# A nanobody against a Chloroflexota single-stranded DNA-binding protein

The target is a single-stranded DNA-binding protein from Chloroflexota, possibly just one domain of it. The site is a surface of strands and adjoining loops, mixing aromatic side chains, arginines and glycines. The binder is a nanobody, numbered sequentially along its chain rather than by an antibody scheme. All structures and binding effects described here are computed, not measured.

Target sequence: MEGFHGTVNRVELIGRLGQEPEARQVGTGQVVRLRIATHYPQRTEGDQAAYGTEWFSVEAWDRLGEQCTEFLHAGSRVRVVGRLTTQSWEDGETGERRQRTVIRATDVLFLDQAGSERVPSGVEANG

Starting nanobody: EVQLVESGGGVVQPGGSLRLSCVASRIGYIVLLAAWYRQTPGNQRDWLATIAVGGGTDYADSVKGRFTVSRDNAKNTVYLQMNSLRPEDTALYYCRDLVGNYWGQGTLVTVSS

Predicted structure:
Amino acid sequence: MEGFHGTVNRVELIGRLGQEPEARQVGTGQVVRLRIATHYPQRTEGDQAAYGTEWFSVEAWDRLGEQCTEFLHAGSRVRVVGRLTTQSWEDGETGERRQRTVIRATDVLFLDQAGSERVPSGVEANG
Amino acid sequence: EVQLVESGGGVVQPGGSLRLSCVASRIGYIVLLAAWYRQTPGNQRDWLATIAVGGGTDYADSVKGRFTVSRDNAKNTVYLQMNSLRPEDTALYYCRDLVGNYWGQGTLVTVSS
């Protein structure tokens, strides 16, 4: 598959939300942040913690973000397709330069069944 | 079937501290993504904090700085350290395995004079 101008920046992951989607104001628009955990086999010394976890910050904008807040909850399973981006800014209090790597989502597939109970909710979330 | 068992709840005065524990019933079962919730009568359960098996954490703004989630993988136990408790923290506290979608039965925390 050819990338844009001979380059490719594509991420695909399947994981679960560790918290509720978090919407925030950015200028006149809104972005929704998802914190998604994935797990991988990890050899540890001793007999505990056979798995590691990698956390990803995913941003969903516009209509995609609205859909994420409507349908996703802590524990929800999703497939995300997007690209890696680096955001940089200066801390307003300390003047320190800060950076973070996030995934800008272009597609989010909701992998829970329709009508799955949202967290925090009642008895049906336990079944 | 996995059951989660919370413990450590009780009665404490405002400003006090408690540490809650959550252990999975099945030997060899690992809770990859554990969360704490609380519930007051007539309300939905509120998410408080999440910890992954690898140690990364996230917190609800309402408890950030006062509550700390941690885990001891050798004991297969997840903890919630609650400091600077307020009457508003009175609730039934649950742990949840977000991957297996298992809930504990809850442990009651009461903050009163």
């Amino acid at each position: 598959m050819e990338g844009f101008h001979g380059t490719v920046n594509r991420v695909e992951l399947i994981g679960r939300l560790g918290q509720e989607p978090e919407a925030r104001q950015v200028g006149t628009g809104q972005v929704v942040r998802l914190r998604i955990a994935t797990h991988y086999p990890q050899r540890t010394e001793g007999d505990q913690a056979a798995y590691g976890t990698e956390w990803f910050s995913v941003e969903a904008w516009d209509r995609l973000g609205e859909q994420c807040t409507e349908f996703l909850h802590a524990g929800s399973r999703v497939r995300v397709v997007g690209r890696l981006t680096t955001q940089s800014w200066e801390d307003g209090e300390t003047g320190e330069r800060r950076q973070r790597t996030v995934i800008r989502a272009t597609d989010v597939l909701f992998l829970d069944q329709a009508g799955s109970e949202r967290v925090p909710s009642g008895v049906e979330a336990n079944g | 079937e996995v059951q989660l068992v919370e413990s450590g709840g009780g009665v404490v005065q405002p400003g006090g501290s408690l540490r809650l524990s959550c252990v999975a019933s099945r030997i060899g079962y690992i809770v990859l993504l554990a969360a704490w919730y609380r519930q007051t009568p007539g309300n939905q359960r509120d998410w408080l904090a999440t910890i992954a098996v690898g140690g990364g954490t996230d917190y609800a703004d309402s408890v950030k700085g006062r509550f700390t989630v941690s885990r001891d993988n050798a004991k297969n136990t997840v903890y919630l350290q609650m400091n600077s408790l307020r009457p508003e923290d009175t609730a039934l506290y649950y742990c949840r395995d977000l991957v297996g979608n298992y809930w504990g039965q809850g442990t009651l925390v009461t903050v009163s004079s």

Each mutant is compared with the parent, the best design up to that point. Changes always refer to nanobody residues.

## CDR1 and CDR3 along the target's strands

The change p.Ile30Leu alters a CDR1 residue that only grazes the target's Ala49 and Tyr51. Computed binding goes down sharply, and the parent stays. The mutant cannot be placed reliably on the target. Such light contacts do not explain the loss, though isoleucine's branching near the backbone may help shape the loop.

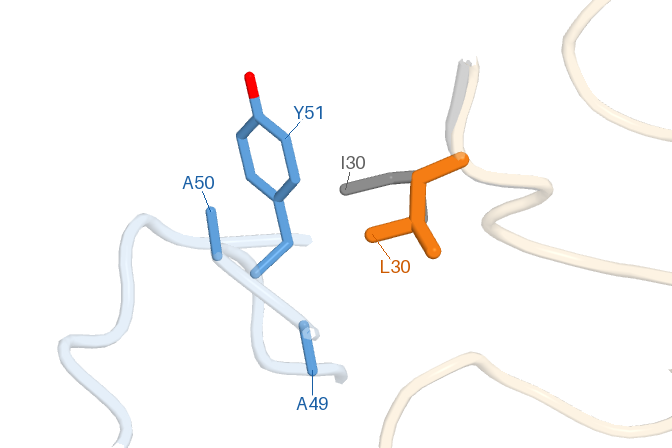
The p.Ile30Leu mutant laid onto the parent's pose near target Ala49 and Tyr51, with the old side chain gray, the new one orange and target residues blue. Throughout, dashed lines are the polar contacts of just the one model drawn; only those that persist from model to model count as bonds in the text.

In CDR3, p.Leu98Arg replaces a leucine resting on the target's Gly18 and Gly75. This is predicted to impair binding severely and is dropped. No dependable binding mode emerges. Glycines leave backbone exposed for a nonpolar side chain to cover, and a positive charge probably fits poorly there, particularly with target Arg16 nearby.

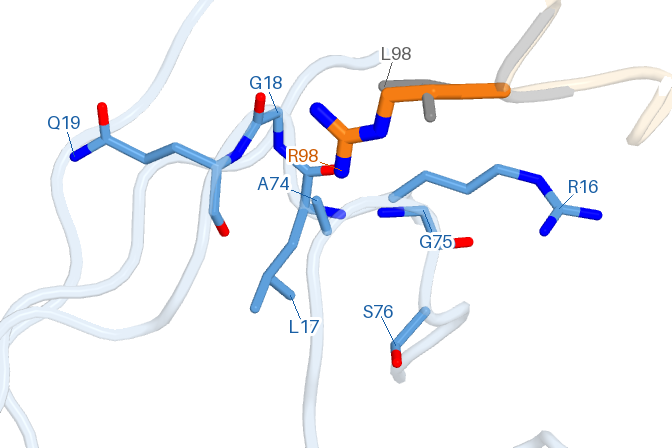
The p.Leu98Arg mutant laid onto the parent's pose, with target Arg16, Gly18 and Gly75.

The mutant p.Leu32Ser/p.Gly54Gln/p.Val99Trp changes all three CDRs. In the parent, Leu32 lies against target His39 and Tyr51, Gly54 skims Thr53, and Val99 leans on Arg16. The modelled interaction gets weaker, so the parent is retained. The mutant's placement is uncertain. Lost nonpolar contact at 32 or crowding at 54 or 99 could each be responsible.

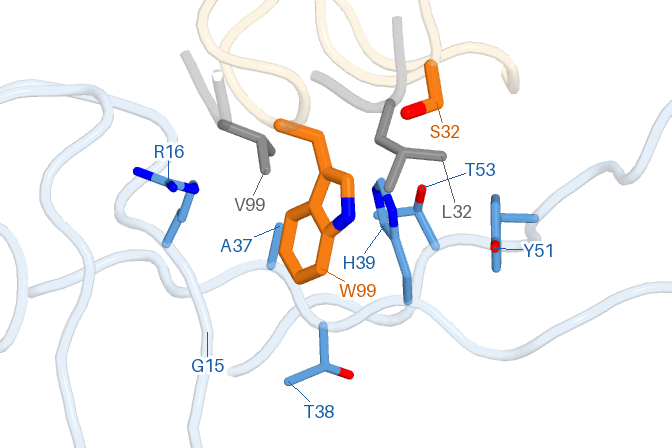
The p.Val99Trp and p.Leu32Ser changes, with target Arg16, His39 and Tyr51.

## CDR2 and CDR3, from target Tyr51 to Ala74

With p.Val53Thr, a CDR2 valine touching target Tyr51 becomes a polar residue of similar shape. Predicted affinity is essentially unchanged, and the valine stays. Thr53 keeps the contact and adds a hydrogen bond to the backbone of Tyr51. As the nanobody shifts, its Arg96 forms a salt bridge with target Glu117, while its Thr50 leaves target Trp55. The gains and losses may simply cancel.

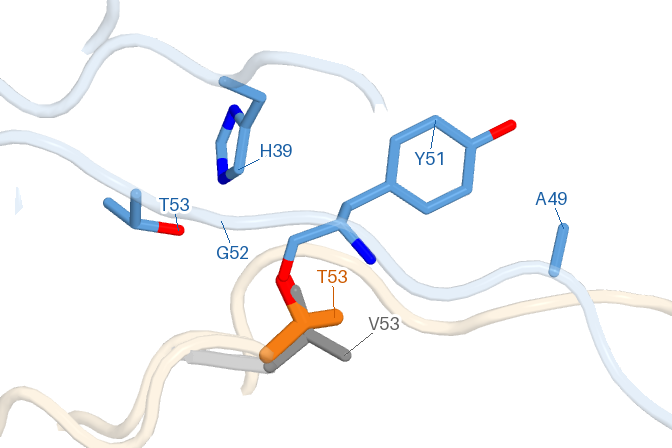
The p.Val53Thr change beside target Tyr51, Gly52 and Thr53.

Next, p.Gly54His/p.Asp58Tyr/p.Arg96Tyr introduces three rings. Gly54 and Arg96 only brush target Thr53 and Ala74, respectively, whereas Asp58 forms a salt bridge with target Arg35. The combination is expected to reduce affinity and is set aside. Its position on the target is unresolved. The added bulk may be hard to accommodate, but no single change can be blamed.

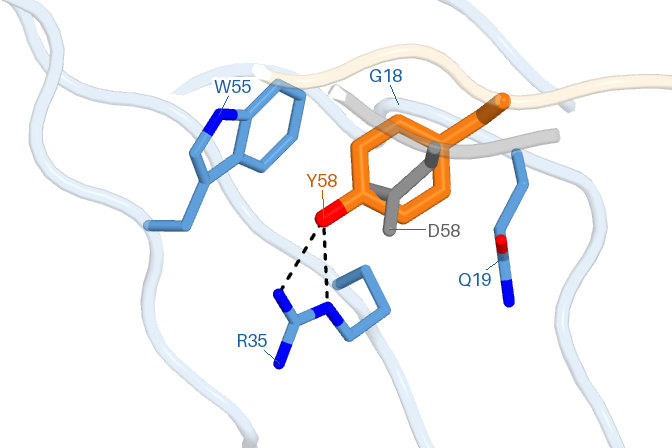
The p.Asp58Tyr change near target Gln19, Arg35 and Trp55.

In p.Ala52Asp/p.Leu98Met/p.Asn101Asp, the affected residues are Ala52, which sits against target Thr53 and Trp55, Leu98, which covers Gly18 and Gly75, and Asn101, which has no lasting contact. The modelled interaction gets much stronger, and this mutant becomes the parent.

Asp52 stays against Thr53 and hydrogen-bonds to Trp55. Met98 lies over Ala74 and Gly75, with its backbone hydrogen-bonded to Arg16. Asp101 sits by target Glu117, an unfavorable pairing of like charges. The nanobody also shifts, bringing its framework residues Tyr37 and Trp47 to Ala74 and moving its Asp61 away from the similarly charged target Glu22. The new hydrogen bonds and altered seating plausibly help, but this mutant cannot apportion the credit.

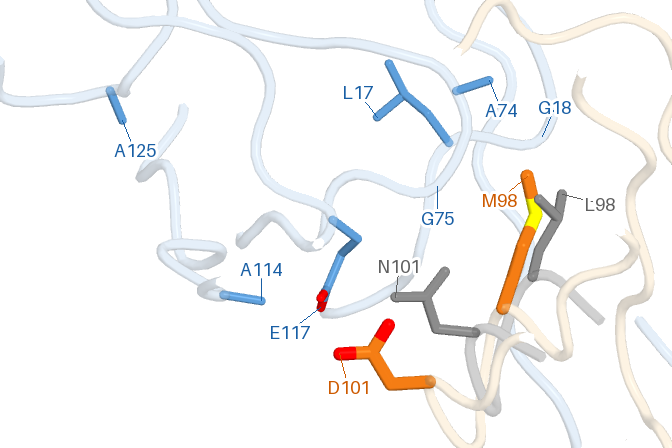
The p.Leu98Met and p.Asn101Asp changes, with target Ala74, Gly75 and Glu117.

## CDR2 around target Trp55

The change p.Asp52Tyr puts a large ring in place of the aspartate that touches target Thr53 and hydrogen-bonds to Trp55. Computed binding falls steeply, so Asp52 remains. The mutant finds no convincing fit. A space that accommodates alanine or aspartate is probably too tight for tyrosine.

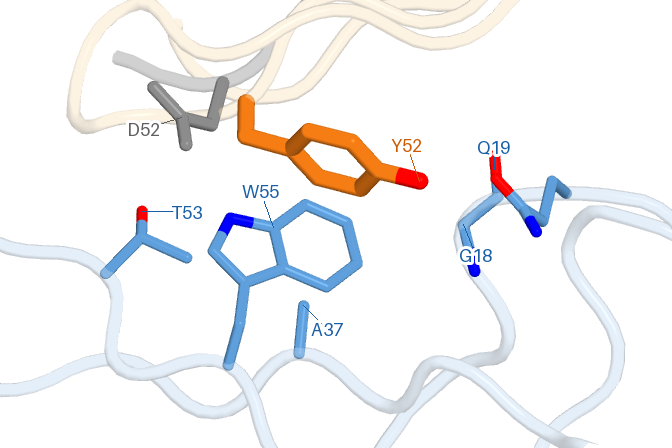
The p.Asp52Tyr mutant laid onto the parent's pose, with target Thr53 and Trp55.

Further along CDR2, p.Asp58Leu replaces an aspartate that in the current parent rests against target Gln19 and no longer pairs with Arg35. It is predicted to improve binding greatly and is carried forward. Leu58 spans Gly18, Gln19 and Trp55, and a shift of the nanobody eases its Asp101 away from target Glu117. Leucine likely covers the tryptophan and neighboring backbone better than a carboxylate, which is costly to pull out of water.

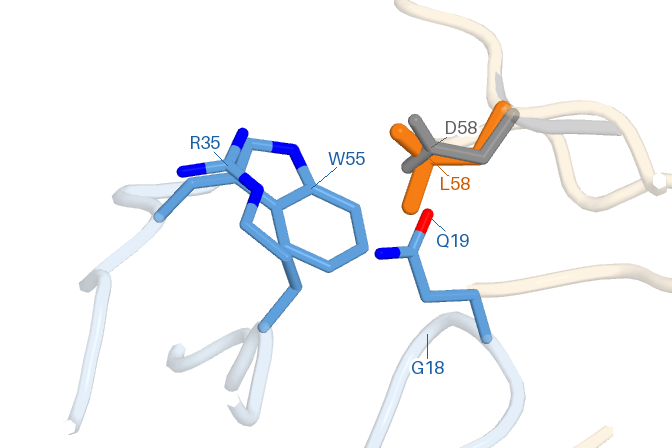
The p.Asp58Leu change among target Gly18, Gln19, Arg35 and Trp55.

The mutant p.Leu58Arg/p.Arg96Ser/p.Asp101Gln changes that leucine, on target Gly18, Gln19 and Trp55, along with two CDR3 residues. Arg96 now hydrogen-bonds to the backbone of target Ala74 while lying near the like charge of Arg16, and Asp101 forms a salt bridge with Arg16. The modelled interaction gets far weaker, and the parent stands. No reliable complex is obtained. Placing a positive charge near target Arg35 and removing the salt bridge are both plausible causes.

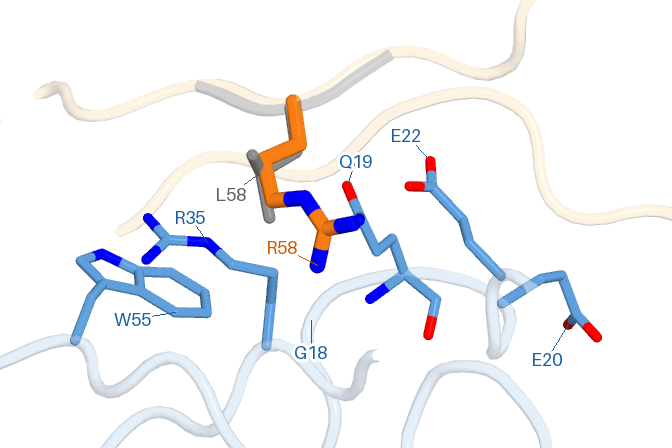
The p.Leu58Arg change laid onto the parent's pose, with target Gln19, Arg35 and Trp55.

With p.Asp52Asn, the residue touching target Thr53 and hydrogen-bonding to Trp55 keeps its size and loses its charge. This is expected to reduce affinity greatly and is not kept. Asn52 touches both residues but lacks the hydrogen bond. The nanobody shifts, and its Val99 loses a backbone hydrogen bond to target Arg16. Aspartate is probably the better acceptor for the tryptophan's ring NH, so small size alone seems insufficient.

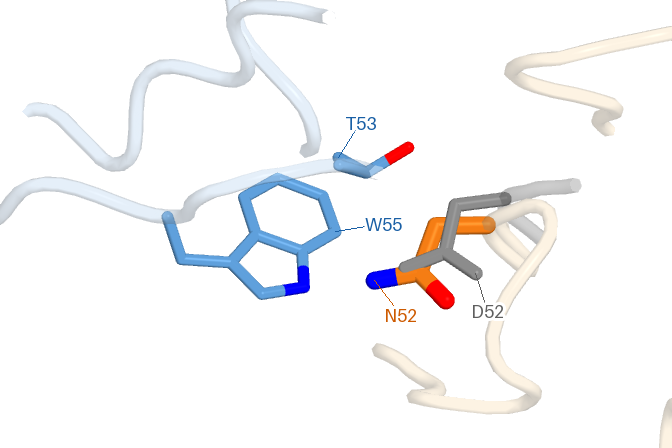
The p.Asp52Asn change beside target Thr53 and Trp55.

## CDR3 between target Arg16 and Gly75

The reversion p.Met98Leu removes a methionine that covers target Ala74 and Gly75 and hydrogen-bonds through its backbone to Arg16. Computed binding goes down, so methionine stays. Leu98 keeps the hydrogen bond and the Gly75 contact but misses Ala74. In the shifted complex, Val99 leaves target His39 and Asp101 loses its salt bridge with Arg16. Methionine's longer, unbranched, nonpolar chain appears to seat the loop better.

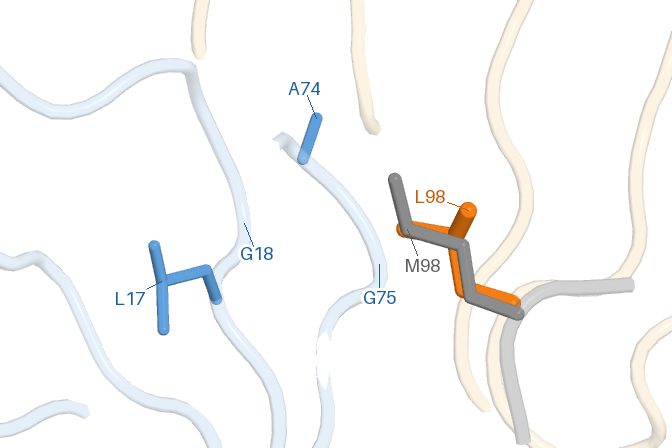
The p.Met98Leu change near target Gly18, Ala74 and Gly75.

On its own, p.Arg96Ser removes the arginine that hydrogen-bonds to the backbone of target Ala74 and lies close to Arg16. The modelled interaction stays about level, and the parent is kept. Ser96 makes no persistent contact, while framework residues Arg45 and Trp103 reach target Arg118. Relief of charge repulsion and these new contacts may offset the lost bond. This suggests that the earlier loss with p.Leu58Arg/p.Arg96Ser/p.Asp101Gln stems mainly from position 58, position 101 or both.

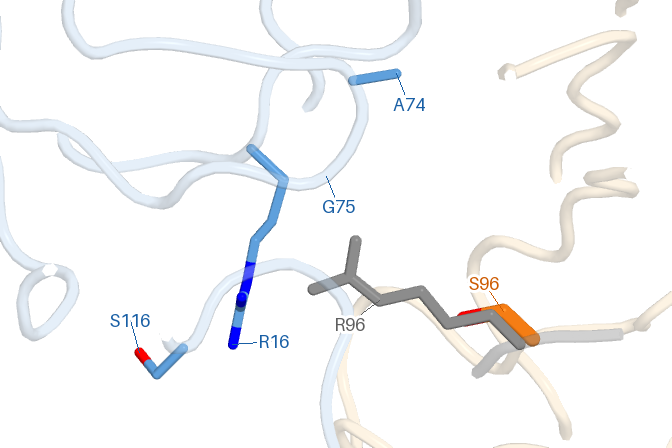
The p.Arg96Ser change, with target Arg16, Ala74 and Gly75.

## CDR2 and CDR1 at target Gln19, Trp55 and Tyr51

The change p.Leu58Ile moves the branch point of the side chain lying on target Gly18, Gln19 and Trp55. Computed binding holds roughly steady, and leucine is retained. Despite a shift of the nanobody, Ile58 touches the same residues, suggesting that nonpolar bulk matters more here than exact branching.

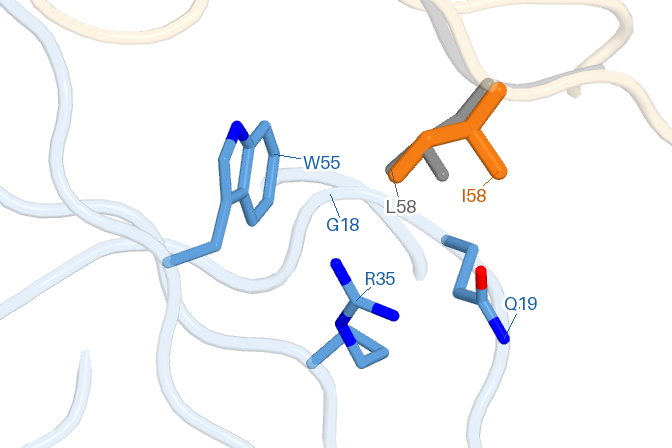
The p.Leu58Ile change, with target Gly18, Gln19 and Trp55.

In the parent of p.Ile30Phe/p.Leu32Phe/p.Leu58Pro, Ile30 rests on target Tyr51, Leu32 on His39 and Tyr51, and Leu58 on Gly18, Gln19 and Trp55. The trio is predicted to impair binding heavily and is discarded. The nanobody adopts a different orientation, with Phe30 lacking a stable partner, Phe32 on Thr53 and Trp55, and Pro58 on Arg118. Larger rings in CDR1 or proline's backbone constraint could have disrupted the original fit, and their effects cannot be separated.

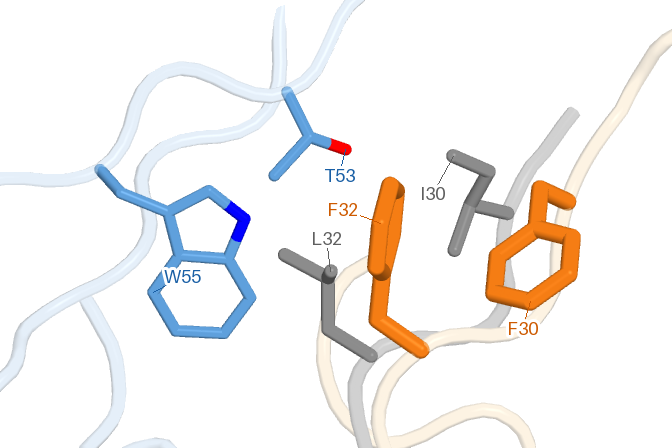
The p.Leu32Phe and p.Ile30Phe changes near target Thr53 and Trp55, with the parent laid onto the new pose.

With p.Leu58Thr, a shorter side chain bearing a hydroxyl replaces the leucine on target Gly18, Gln19 and Trp55. The modelled interaction gets weaker, leaving the parent in place. Thr58 hydrogen-bonds to Gln19 but no longer covers Gly18 or Trp55. The bond apparently does not repay the lost nonpolar contact.

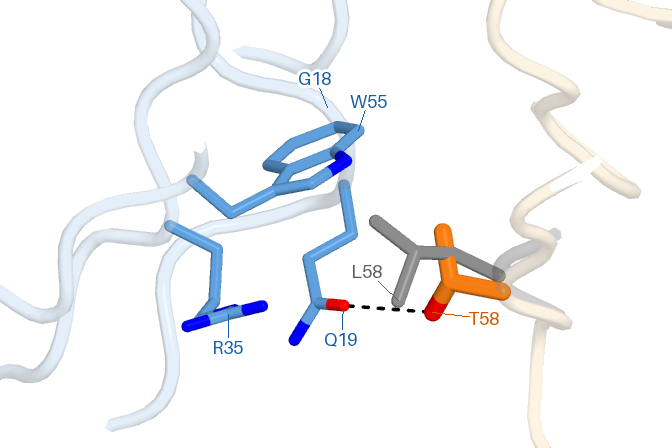
The p.Leu58Thr change near target Gly18, Gln19 and Trp55.

The change p.Leu58Asn offers the same target residues, Gly18, Gln19 and Trp55, a polar side chain shaped much like leucine. It is expected to reduce affinity and is not adopted. Asn58 touches only Gln19, as aspartate did, and the nanobody's Arg96 loses its hydrogen bond to target Ala74. Shape without nonpolar character seems inadequate here.

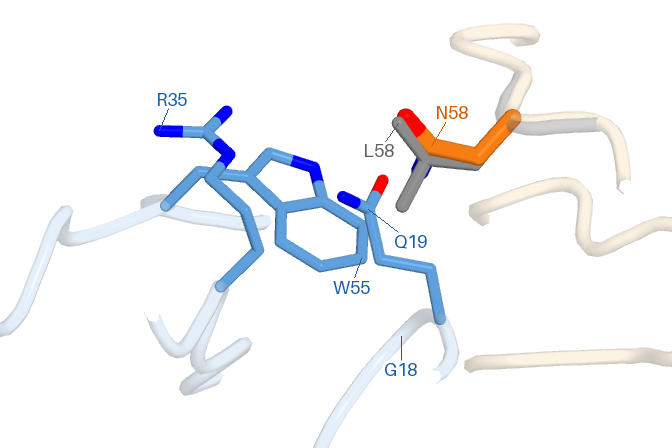
The p.Leu58Asn change among target Gly18, Gln19, Arg35 and Trp55.

## The whole interface

The best design overall is p.Ala52Asp/p.Asp58Leu/p.Leu98Met/p.Asn101Asp. Its computed binding is far stronger than that of the starting nanobody, and its interface is predicted with confidence.

Final nanobody: EVQLVESGGGVVQPGGSLRLSCVASRIGYIVLLAAWYRQTPGNQRDWLATIDVGGGTLYADSVKGRFTVSRDNAKNTVYLQMNSLRPEDTALYYCRDMVGDYWGQGTLVTVSS

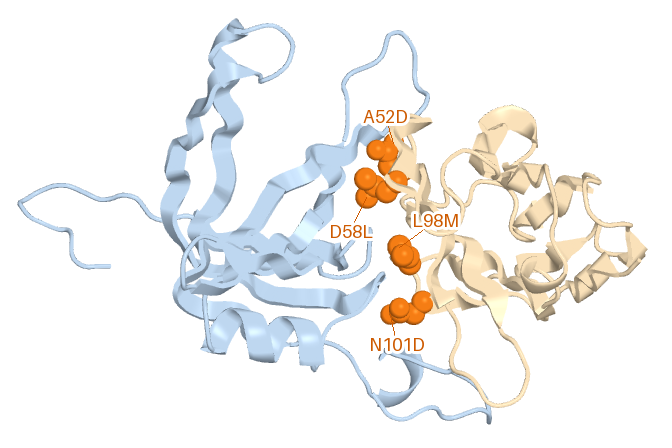
The whole final complex, with the target pale blue, the nanobody pale orange and the side chains that differ from the start as orange spheres.

Around the target's Trp55, the predictions favor two complementary nanobody residues: aspartate at 52 to accept a hydrogen bond, and leucine or isoleucine at 58 to cover the tryptophan along with Gly18 and Gln19. They disfavor tyrosine or asparagine at 52, and aspartate, threonine or asparagine at 58.

Over the target's Ala74 and Gly75, they favor methionine at 98, with leucine less suitable and arginine one to avoid. Target Arg16 is met by the backbone of nanobody residues 98 and 99 and by Asp101, although that aspartate's contribution is never isolated. Near target Tyr51, the predictions favor keeping Ile30. Leu32 is also retained there, but is only ever changed alongside other residues.

Position 96 tolerates serine and, in the starting design, position 53 tolerates threonine, neither with a predicted gain. An added hydrogen bond is not enough in itself: the models favor polar groups precisely matched to a partner, with nonpolar side chains covering the target's aromatic rings and exposed glycines.